User: What surface does the binder cover on this FeS cluster biogenesis domain-containing protein from Lacticaseibacillus?

The target: MELNVSAVAASRLAPMLHADKALILDINDGIGPYSRPSKTSGQAKFNLLILPRTNVPDVYDAHLDSPVGPVLIKSYTSGFFKAETELTVSGDHFAIVPGEPQLDPNVRLKFV

The starting minibinder: SNEEIERKFRERYEEILEEAKKEEDEELYEKVKKAIDLLKNGKFEEGRKLIHKALKKFPDNKELIGDLYVLLYEQAGFQEKLEENQ

Structure prediction before any mutation:
């Protein structure tokens, strides 16, 4: 299972991913310690989480292979990531494209 | 087209129901069926809550229930797009 990462997104992420860091792509669905309960909308919202590798909660039990190393996910969310899906930069934000209503034009980066 | 997207949803619901039936677990099947019915009727918050409970109760079926979860967001997004164009 792979995640495309644009050259621009990779160049922004790589300096933040030291050997002791993990990267999580987390759907903001209220499951897990960094996911807030949300009111129902039809739009999936995502956070990019950077944290010490030793601190990764058990709920992140799968990964996507990527140009910046493994991207941890909650396994039940794997179906959001199609073969053409890409983590990129749009304006001042990360984004997950291609743009369907359920993908995220404004992915928040968080250090935890 | 909208008709193709709706047909795709129906096909995915039928696939999920068939997979749930193969598990031979009546409680799992009824929860999956109820969740699908909620999604078909546009009750996405109720569907999301039921799916979250199912993920917790049926840890051996995360992939199947995860397929429902993806479908919830896709259908809710499609519905919002239809309403935006009305």
């Amino acid at each position: 299972m792979e995640l495309n990462v644009s050259a621009v997104a990779a160049s922004r992420l790589a300096p933040m991913l030291h050997a002791d860091k993990a990267l999580i792509l987390d759907i903001n669905d209220g499951i897990g310690p960094y996911s807030r309960p949300s009111k129902t909308s039809g739009q999936a919202k995502f956070n990019l989480l950077i944290l010490p590798r030793t601190n990764v909660p058990d709920v992140y039990d799968a990964h996507l292979d990527s140009p910046v190393g493994p991207v941890l996910i909650k396994s039940y969310t794997s179906g959001f990531f199609k073969a053409e899906t890409e983590l990129t930069v749009s304006g001042d934000h990360f984004a997950i494209v291609p743009g369907e209503p359920q993908l995220d034009p404004n992915v928040r980066l968080k250090f935890v | 087209s909208n008709e193709e997207i709706e047909r795709k949803f129906r096909e995915r619901y039928e696939e999920i129901l068939e997979e749930a039936k193969k598990e031979e677990d009546e409680e799992l099947y009824e929860k999956v069926k109820k969740a699908i019915d909620l999604l078909k009727n546009g009750k996405f918050e109720e569907g999301r809550k039921l799916i979250h409970k199912a993920l917790k109760k049926f840890p051996d079926n995360k992939e199947l229930i995860g397929d429902l979860y993806v479908l919830l967001y896709e259908q809710a997004g499609f519905q919002e797009k239809l309403e935006e164009n009305q």

Advisor: Its third and fourth helices cover a patch of target loops, strands and helix, including Asp29, Ile31, Gly42, Tyr76 and Phe80. All structures and binding effects here are computed, not measured. Mutations are always in the binder, and the contact partners named are the target's.

User: What does p.Leu55Ile/p.Glu74Pro do? Leu55 rests on Tyr76, and Glu74 forms a salt bridge with Lys82.

Advisor: The variant scores far below the start, with no reliable placement. Proline removes the charge and may disturb helix 4.

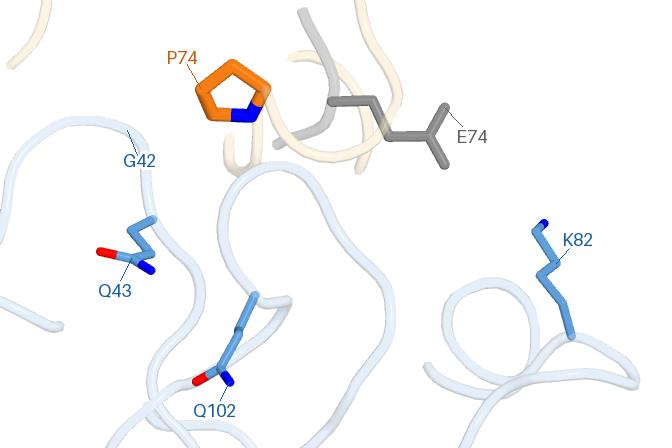
Binder p.Glu74Pro near target Lys82, with the old side chain gray, the new one orange and target residues blue. These views use one predicted model apiece and draw its polar contacts as dashes; a bond that most other predictions lack is treated as absent in the text.

User: And p.Glu45Leu/p.Gly66Arg? Glu45 grazes Lys39, and Gly66 grazes Tyr76.

Advisor: Predicted binding is much weaker, and the docking is uncertain. Arginine may not fit where glycine sat.

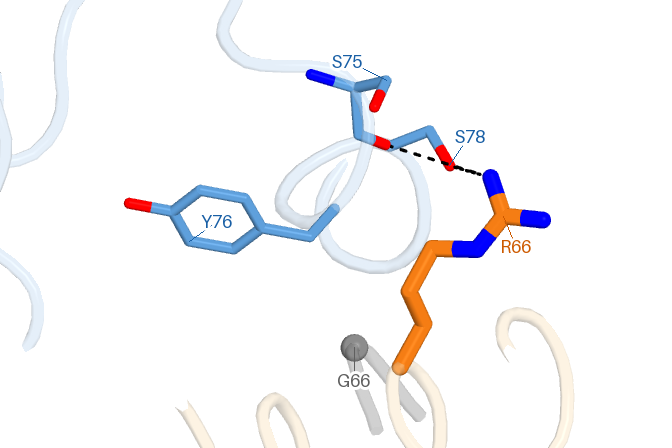
Binder p.Gly66Arg near target Ser75 and Tyr76.

User: In p.His52Thr/p.Lys56Leu, His52 lies against Asp29 and Ile31, while Lys56 has no lasting partner.

Advisor: This scores above the start and becomes the running best, on which further variants are built. Thr52 sits on Ile31 and Leu56 brushes it. Binder Leu55 also reaches Ile31, and binder Arg48 hydrogen-bonds to Thr40. Smaller or greasier side chains may let helix 3 settle onto this loop.

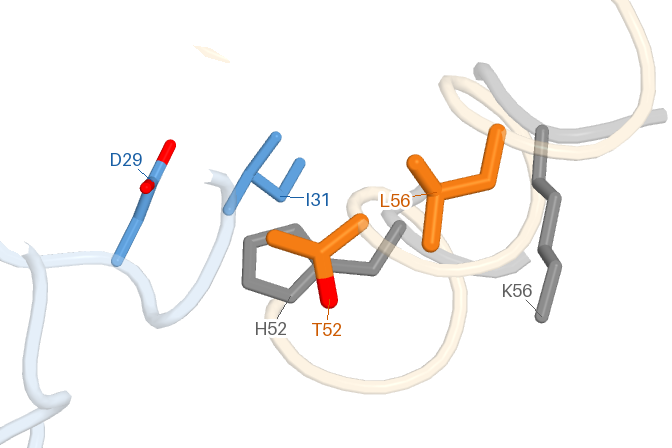
Binder p.His52Thr/p.Lys56Leu with target Asp29 and Ile31.

User: What about p.Leu55Lys/p.Tyr69Phe? Leu55 touches Ile31 and Tyr76. Tyr69 touches Ile27, Tyr76 and Phe80 and hydrogen-bonds to Asp29.

Advisor: It is predicted to bind far worse than the running best. The binder shifts, leaving Lys55 unpartnered and Phe69 on Gln102. A charge probably suits the hydrophobic patch poorly, though the lost hydroxyl could contribute.

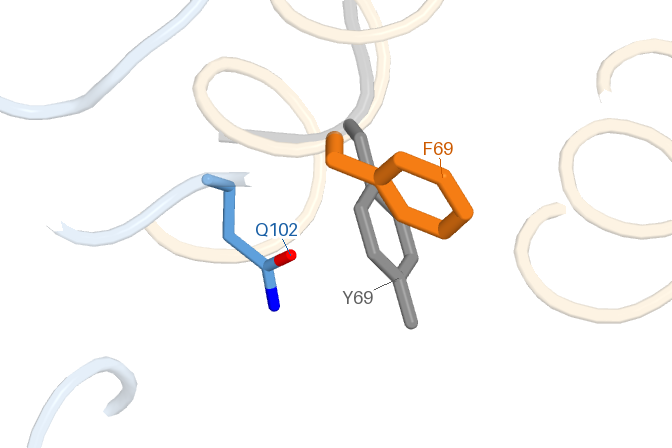
Binder p.Tyr69Phe with target Gln102, the old binder laid onto the new pose.

User: Take p.Glu45Asn/p.Gly77Thr. Glu45 now hydrogen-bonds to Thr40, and Gly77 skims Gly42 and Pro101.

Advisor: That scores far below the running best. Thr77 bonds to the Gly42 backbone, but Asn45 only grazes Ser41, and binder Arg48 and Glu80 lose their hydrogen bonds. The weakened hold on this target loop is the likely cost.

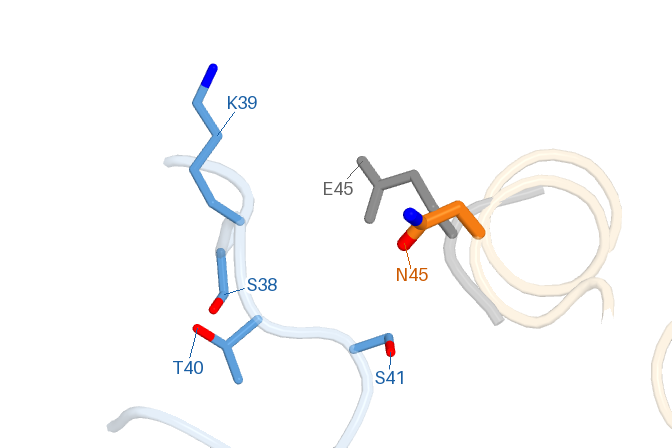
Binder p.Glu45Asn with target Thr40 and Ser41.

User: How does p.Glu74Arg/p.Glu80Phe fare? Glu74 leans on Pro101, and Glu80 bonds to the Gly42 backbone.

Advisor: Predicted binding is far weaker. Arg74 bonds to the Gly79 backbone but brings positive charge near Lys82, while Phe80 of the binder cannot replace the lost hydrogen bond. Either could hurt.

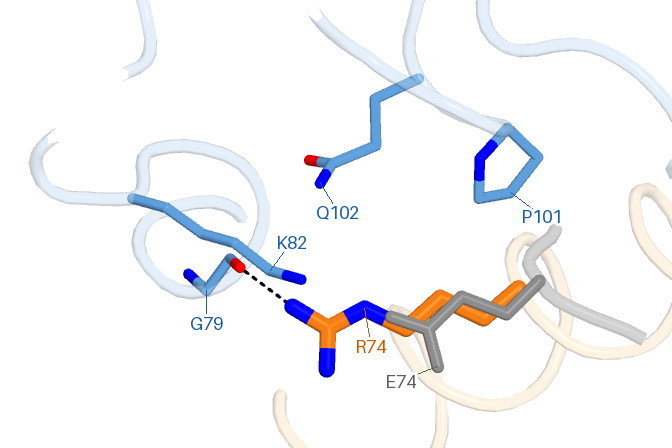
Binder p.Glu74Arg with target Gly79 and Lys82.

User: And p.Leu56Ala/p.Glu74Leu, where Leu56 brushes Ile31 and Glu74 meets Pro101?

Advisor: It scores below the running best. Ala56 loses contact, and Leu74 lands on Tyr76 and Phe80 in a different pose, perhaps drawn by those rings.

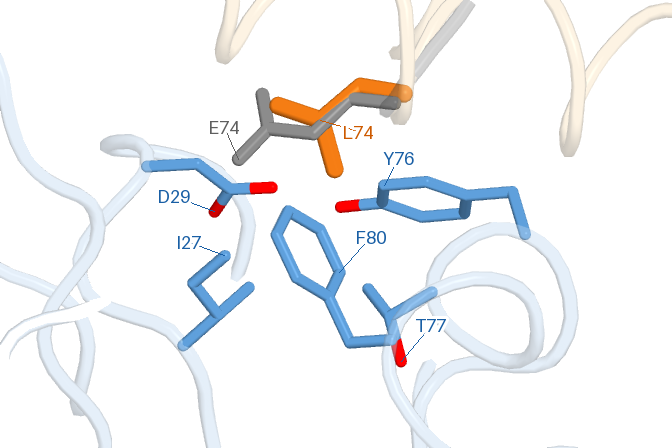
Binder p.Glu74Leu with target Tyr76 and Phe80, the old binder laid onto the new pose.

User: Consider p.Tyr73Arg/p.Gly77Asp. Tyr73 nestles against Gln43, Ala44 and Phe80, with Gly77 just reaching Gly42 and Pro101.

Advisor: The variant is predicted to bind much worse, with no dependable pose. Burying charges in place of a ring and a glycine is probably costly.

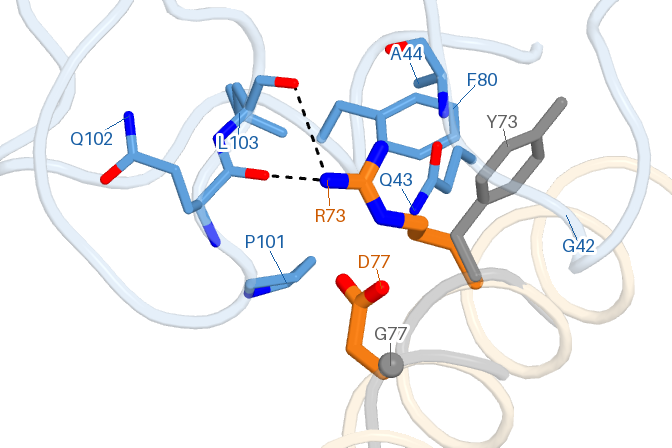
Binder p.Tyr73Arg/p.Gly77Asp near target Gly42, Ala44 and Phe80.

User: What of p.Lys62Glu/p.Tyr73Glu? Lys62 pairs with Asp61, and Tyr73 has those same partners.

Advisor: It falls far below the running best. The binder moves, Glu62 loses the salt bridge, and Glu73 retains only Phe80. Charge repulsion and the missing ring are both plausible causes.

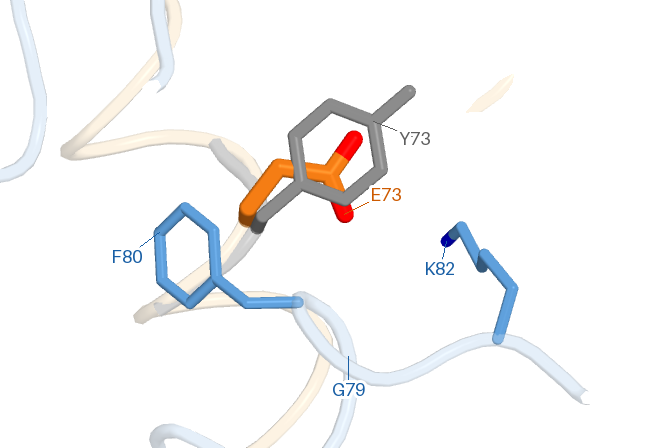
Binder p.Tyr73Glu with target Phe80, the old binder laid onto the new pose.

User: In p.Leu56Phe/p.Gly66Val, Leu56 lightly touches Ile31, and Gly66 lightly touches Tyr76.

Advisor: Predicted binding is much weaker, and no convincing complex emerges. Both replacements add bulk, which may hold the helices off the target.

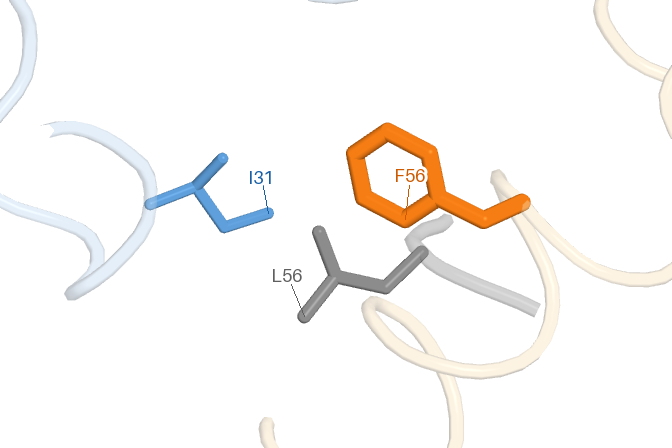
Binder p.Leu56Phe near target Ile31.

User: And p.Leu55Phe/p.Lys62Tyr? Leu55 spans Ile31 and Tyr76, and Lys62 pairs with Asp61.

Advisor: This scores far below the running best. Phe55 keeps only Tyr76, and Tyr62 rests on Ser75. The rings apparently cannot compensate for losing Ile31 and the salt bridge.

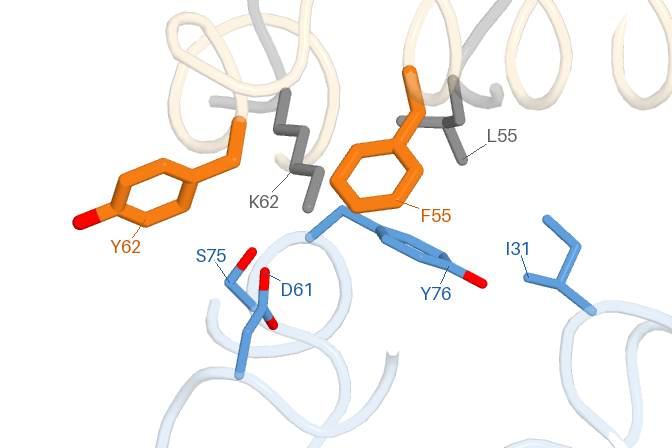
Binder p.Leu55Phe/p.Lys62Tyr with target Ile31, Asp61, Ser75 and Tyr76.

User: What happens with p.Gly66Tyr/p.Val70Tyr? Gly66 skims Tyr76, and Val70 covers Gly79 and Phe80.

Advisor: It is predicted to bind far worse. Tyr66 bonds to Asp29, Tyr70 bonds to the Glu100 backbone, and both touch Phe80. Yet binder Arg48 loses its hydrogen bonds and Leu55 leaves Tyr76, suggesting that the rings displace helix 3.

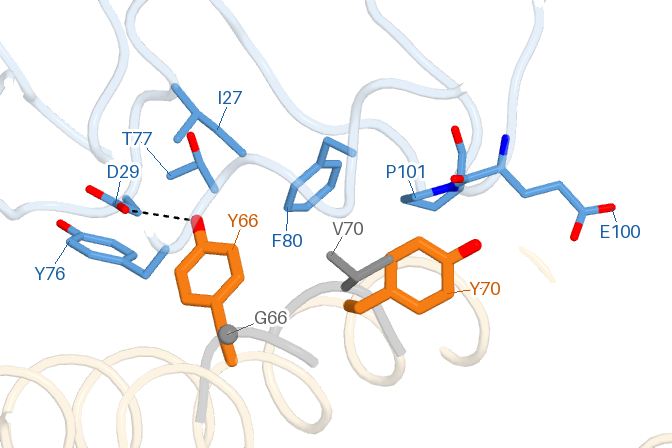
Binder p.Gly66Tyr/p.Val70Tyr with target Asp29, Phe80 and Glu100.

User: How about p.Phe44Leu/p.Val70Ala, with Phe44 against Thr40 and Val70 on Gly79 and Phe80?

Advisor: Predicted binding is far weaker. Ala70 keeps its partners, but Leu44 loses Thr40, and binder Leu55 and Tyr69 slip off Ile31 and Ile27, respectively. The smaller side chains may loosen the fit.

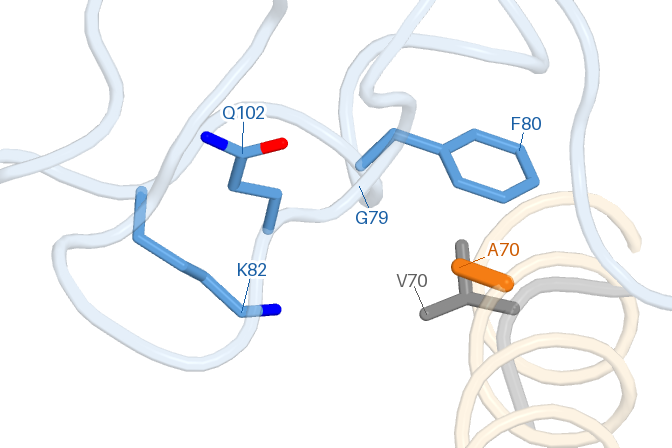
Binder p.Val70Ala with target Gly79 and Phe80.

User: And p.Leu55Ile/p.Val70Pro? Leu55 contacts Ile31 and Tyr76, and Val70 contacts Gly79 and Phe80.

Advisor: It scores above the running best and takes its place. Both positions keep their partners, while binder Lys62 gains Tyr76 and Glu63 gains Ser75. Proline may reshape helix 4 usefully, though neither mutation is isolated. Ile55's return suggests that Pro74 was the earlier problem.

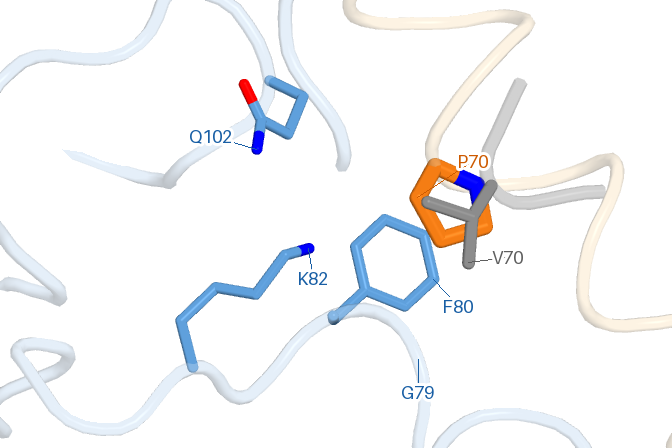
Binder p.Val70Pro with target Gly79 and Phe80.

User: In p.Arg48Leu/p.Gln79Ile, Arg48 hydrogen-bonds to Thr40, and Gln79 has no regular partner.

Advisor: The variant is predicted to bind much worse, and its placement is unreliable. Leucine cannot make that hydrogen bond, which probably helps anchor helix 3.

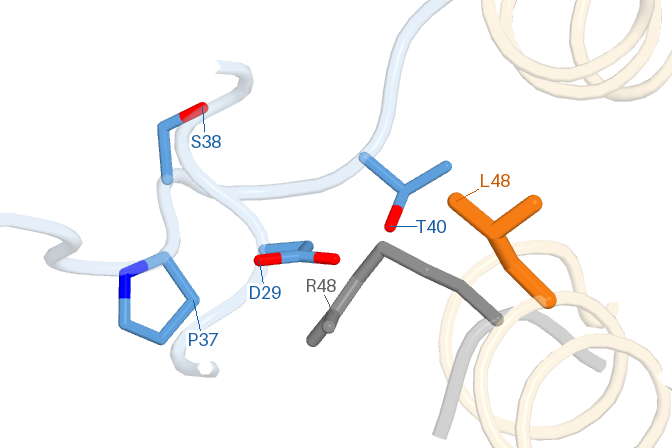
Binder p.Arg48Leu near target Asp29 and Thr40, the variant laid onto the earlier design's pose.

User: What about p.Tyr69Leu/p.Gly77Ser? Tyr69 now rests on Tyr76 and Phe80, and Gly77 grazes Gly42 and Pro101.

Advisor: Predicted binding is stronger, making this the running best. Leu69 keeps both aromatic partners, and Ser77 sits against Gly42. Binder Arg48 gains Pro37 and a bond to the Asp29 backbone, while Thr52 reaches Asp29. Leucine may leave helix 3 room to approach.

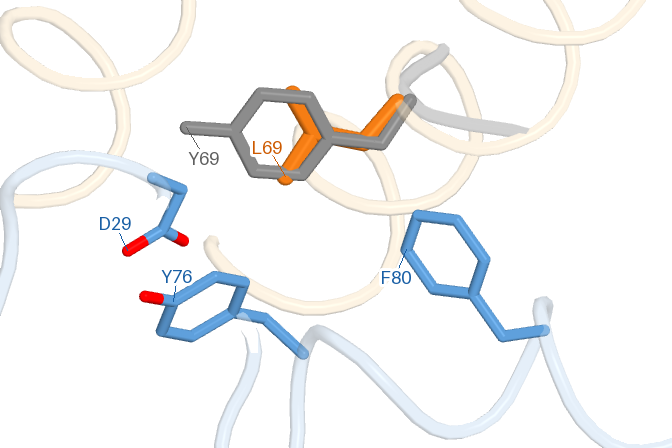
Binder p.Tyr69Leu with target Asp29, Tyr76 and Phe80.

User: And p.Ala35Ile/p.Glu74Arg? Ala35, in helix 2, has no stable target contact, and Glu74 touches Pro101.

Advisor: It scores far below the running best, without a trustworthy pose. Arg74 may again be repelled by Lys82, or Ile35 may strain the binder's fold.

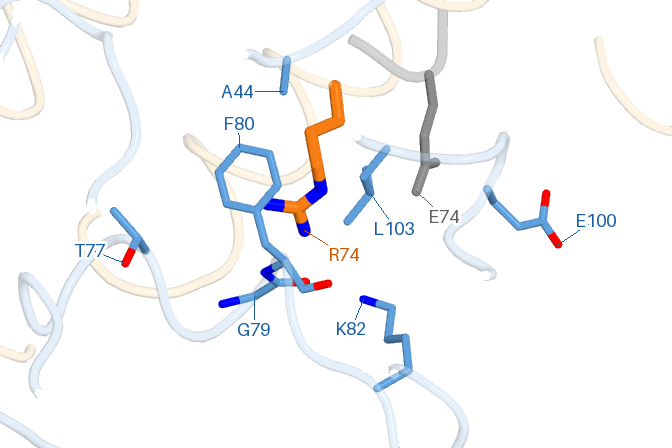
Binder p.Glu74Arg near target Lys82, the variant laid onto the earlier design's pose.

User: How does p.Thr52Lys/p.Glu80Ala do? Thr52 meets Asp29 and Ile31, and Glu80 bonds to the Gly42 backbone.

Advisor: It is predicted to bind far worse. Lys52 keeps Ile31 and bonds to the Gly30 backbone, but Ala80 loses contact, and binder Glu45 and Arg48 release Thr40. Losing hold of that loop likely outweighs the gain.

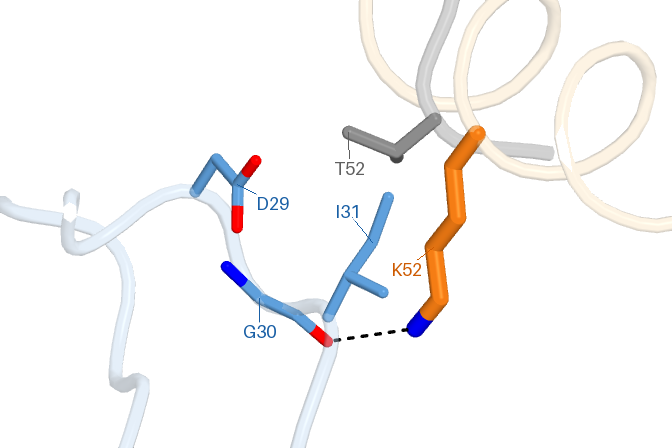
Binder p.Thr52Lys with target Asp29, Gly30 and Ile31.

User: Which design is best overall?

Advisor: The one carrying p.His52Thr/p.Leu55Ile/p.Lys56Leu/p.Tyr69Leu/p.Val70Pro/p.Gly77Ser scores far above the start, with a confidently predicted interface.

Its sequence: SNEEIERKFRERYEEILEEAKKEEDEELYEKVKKAIDLLKNGKFEEGRKLITKAILKFPDNKELIGDLLPLLYEQASFQEKLEENQ

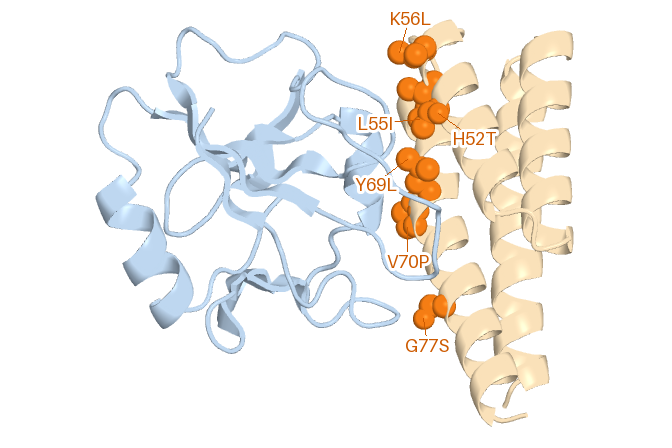
The final complex, with the target pale blue, the binder pale orange and side chains that differ from the start as orange spheres.

User: So what does this target want from a binder?

Advisor: The predictions favor compact, uncharged side chains at the center: binder Thr52, Ile55 and Leu56 around target Ile31, and Leu69 and Pro70 against the target's Tyr76–Phe80 helix. They also favor keeping binder Tyr73's ring against target Ala44 and Phe80, with small residues at binder positions 66 and 77.

Around the edge, they favor polar anchors: binder Glu45 and Arg48 at target Thr40, Lys62 at target Asp61, and Glu80 at the target's Gly42 backbone. Glutamate remains the preferred residue at binder position 74.

They argue against bulk at binder positions 66 and 70, charge at 55 or 73, and arginine near target Lys82. Because the mutations come in pairs, each single-position preference is an inference.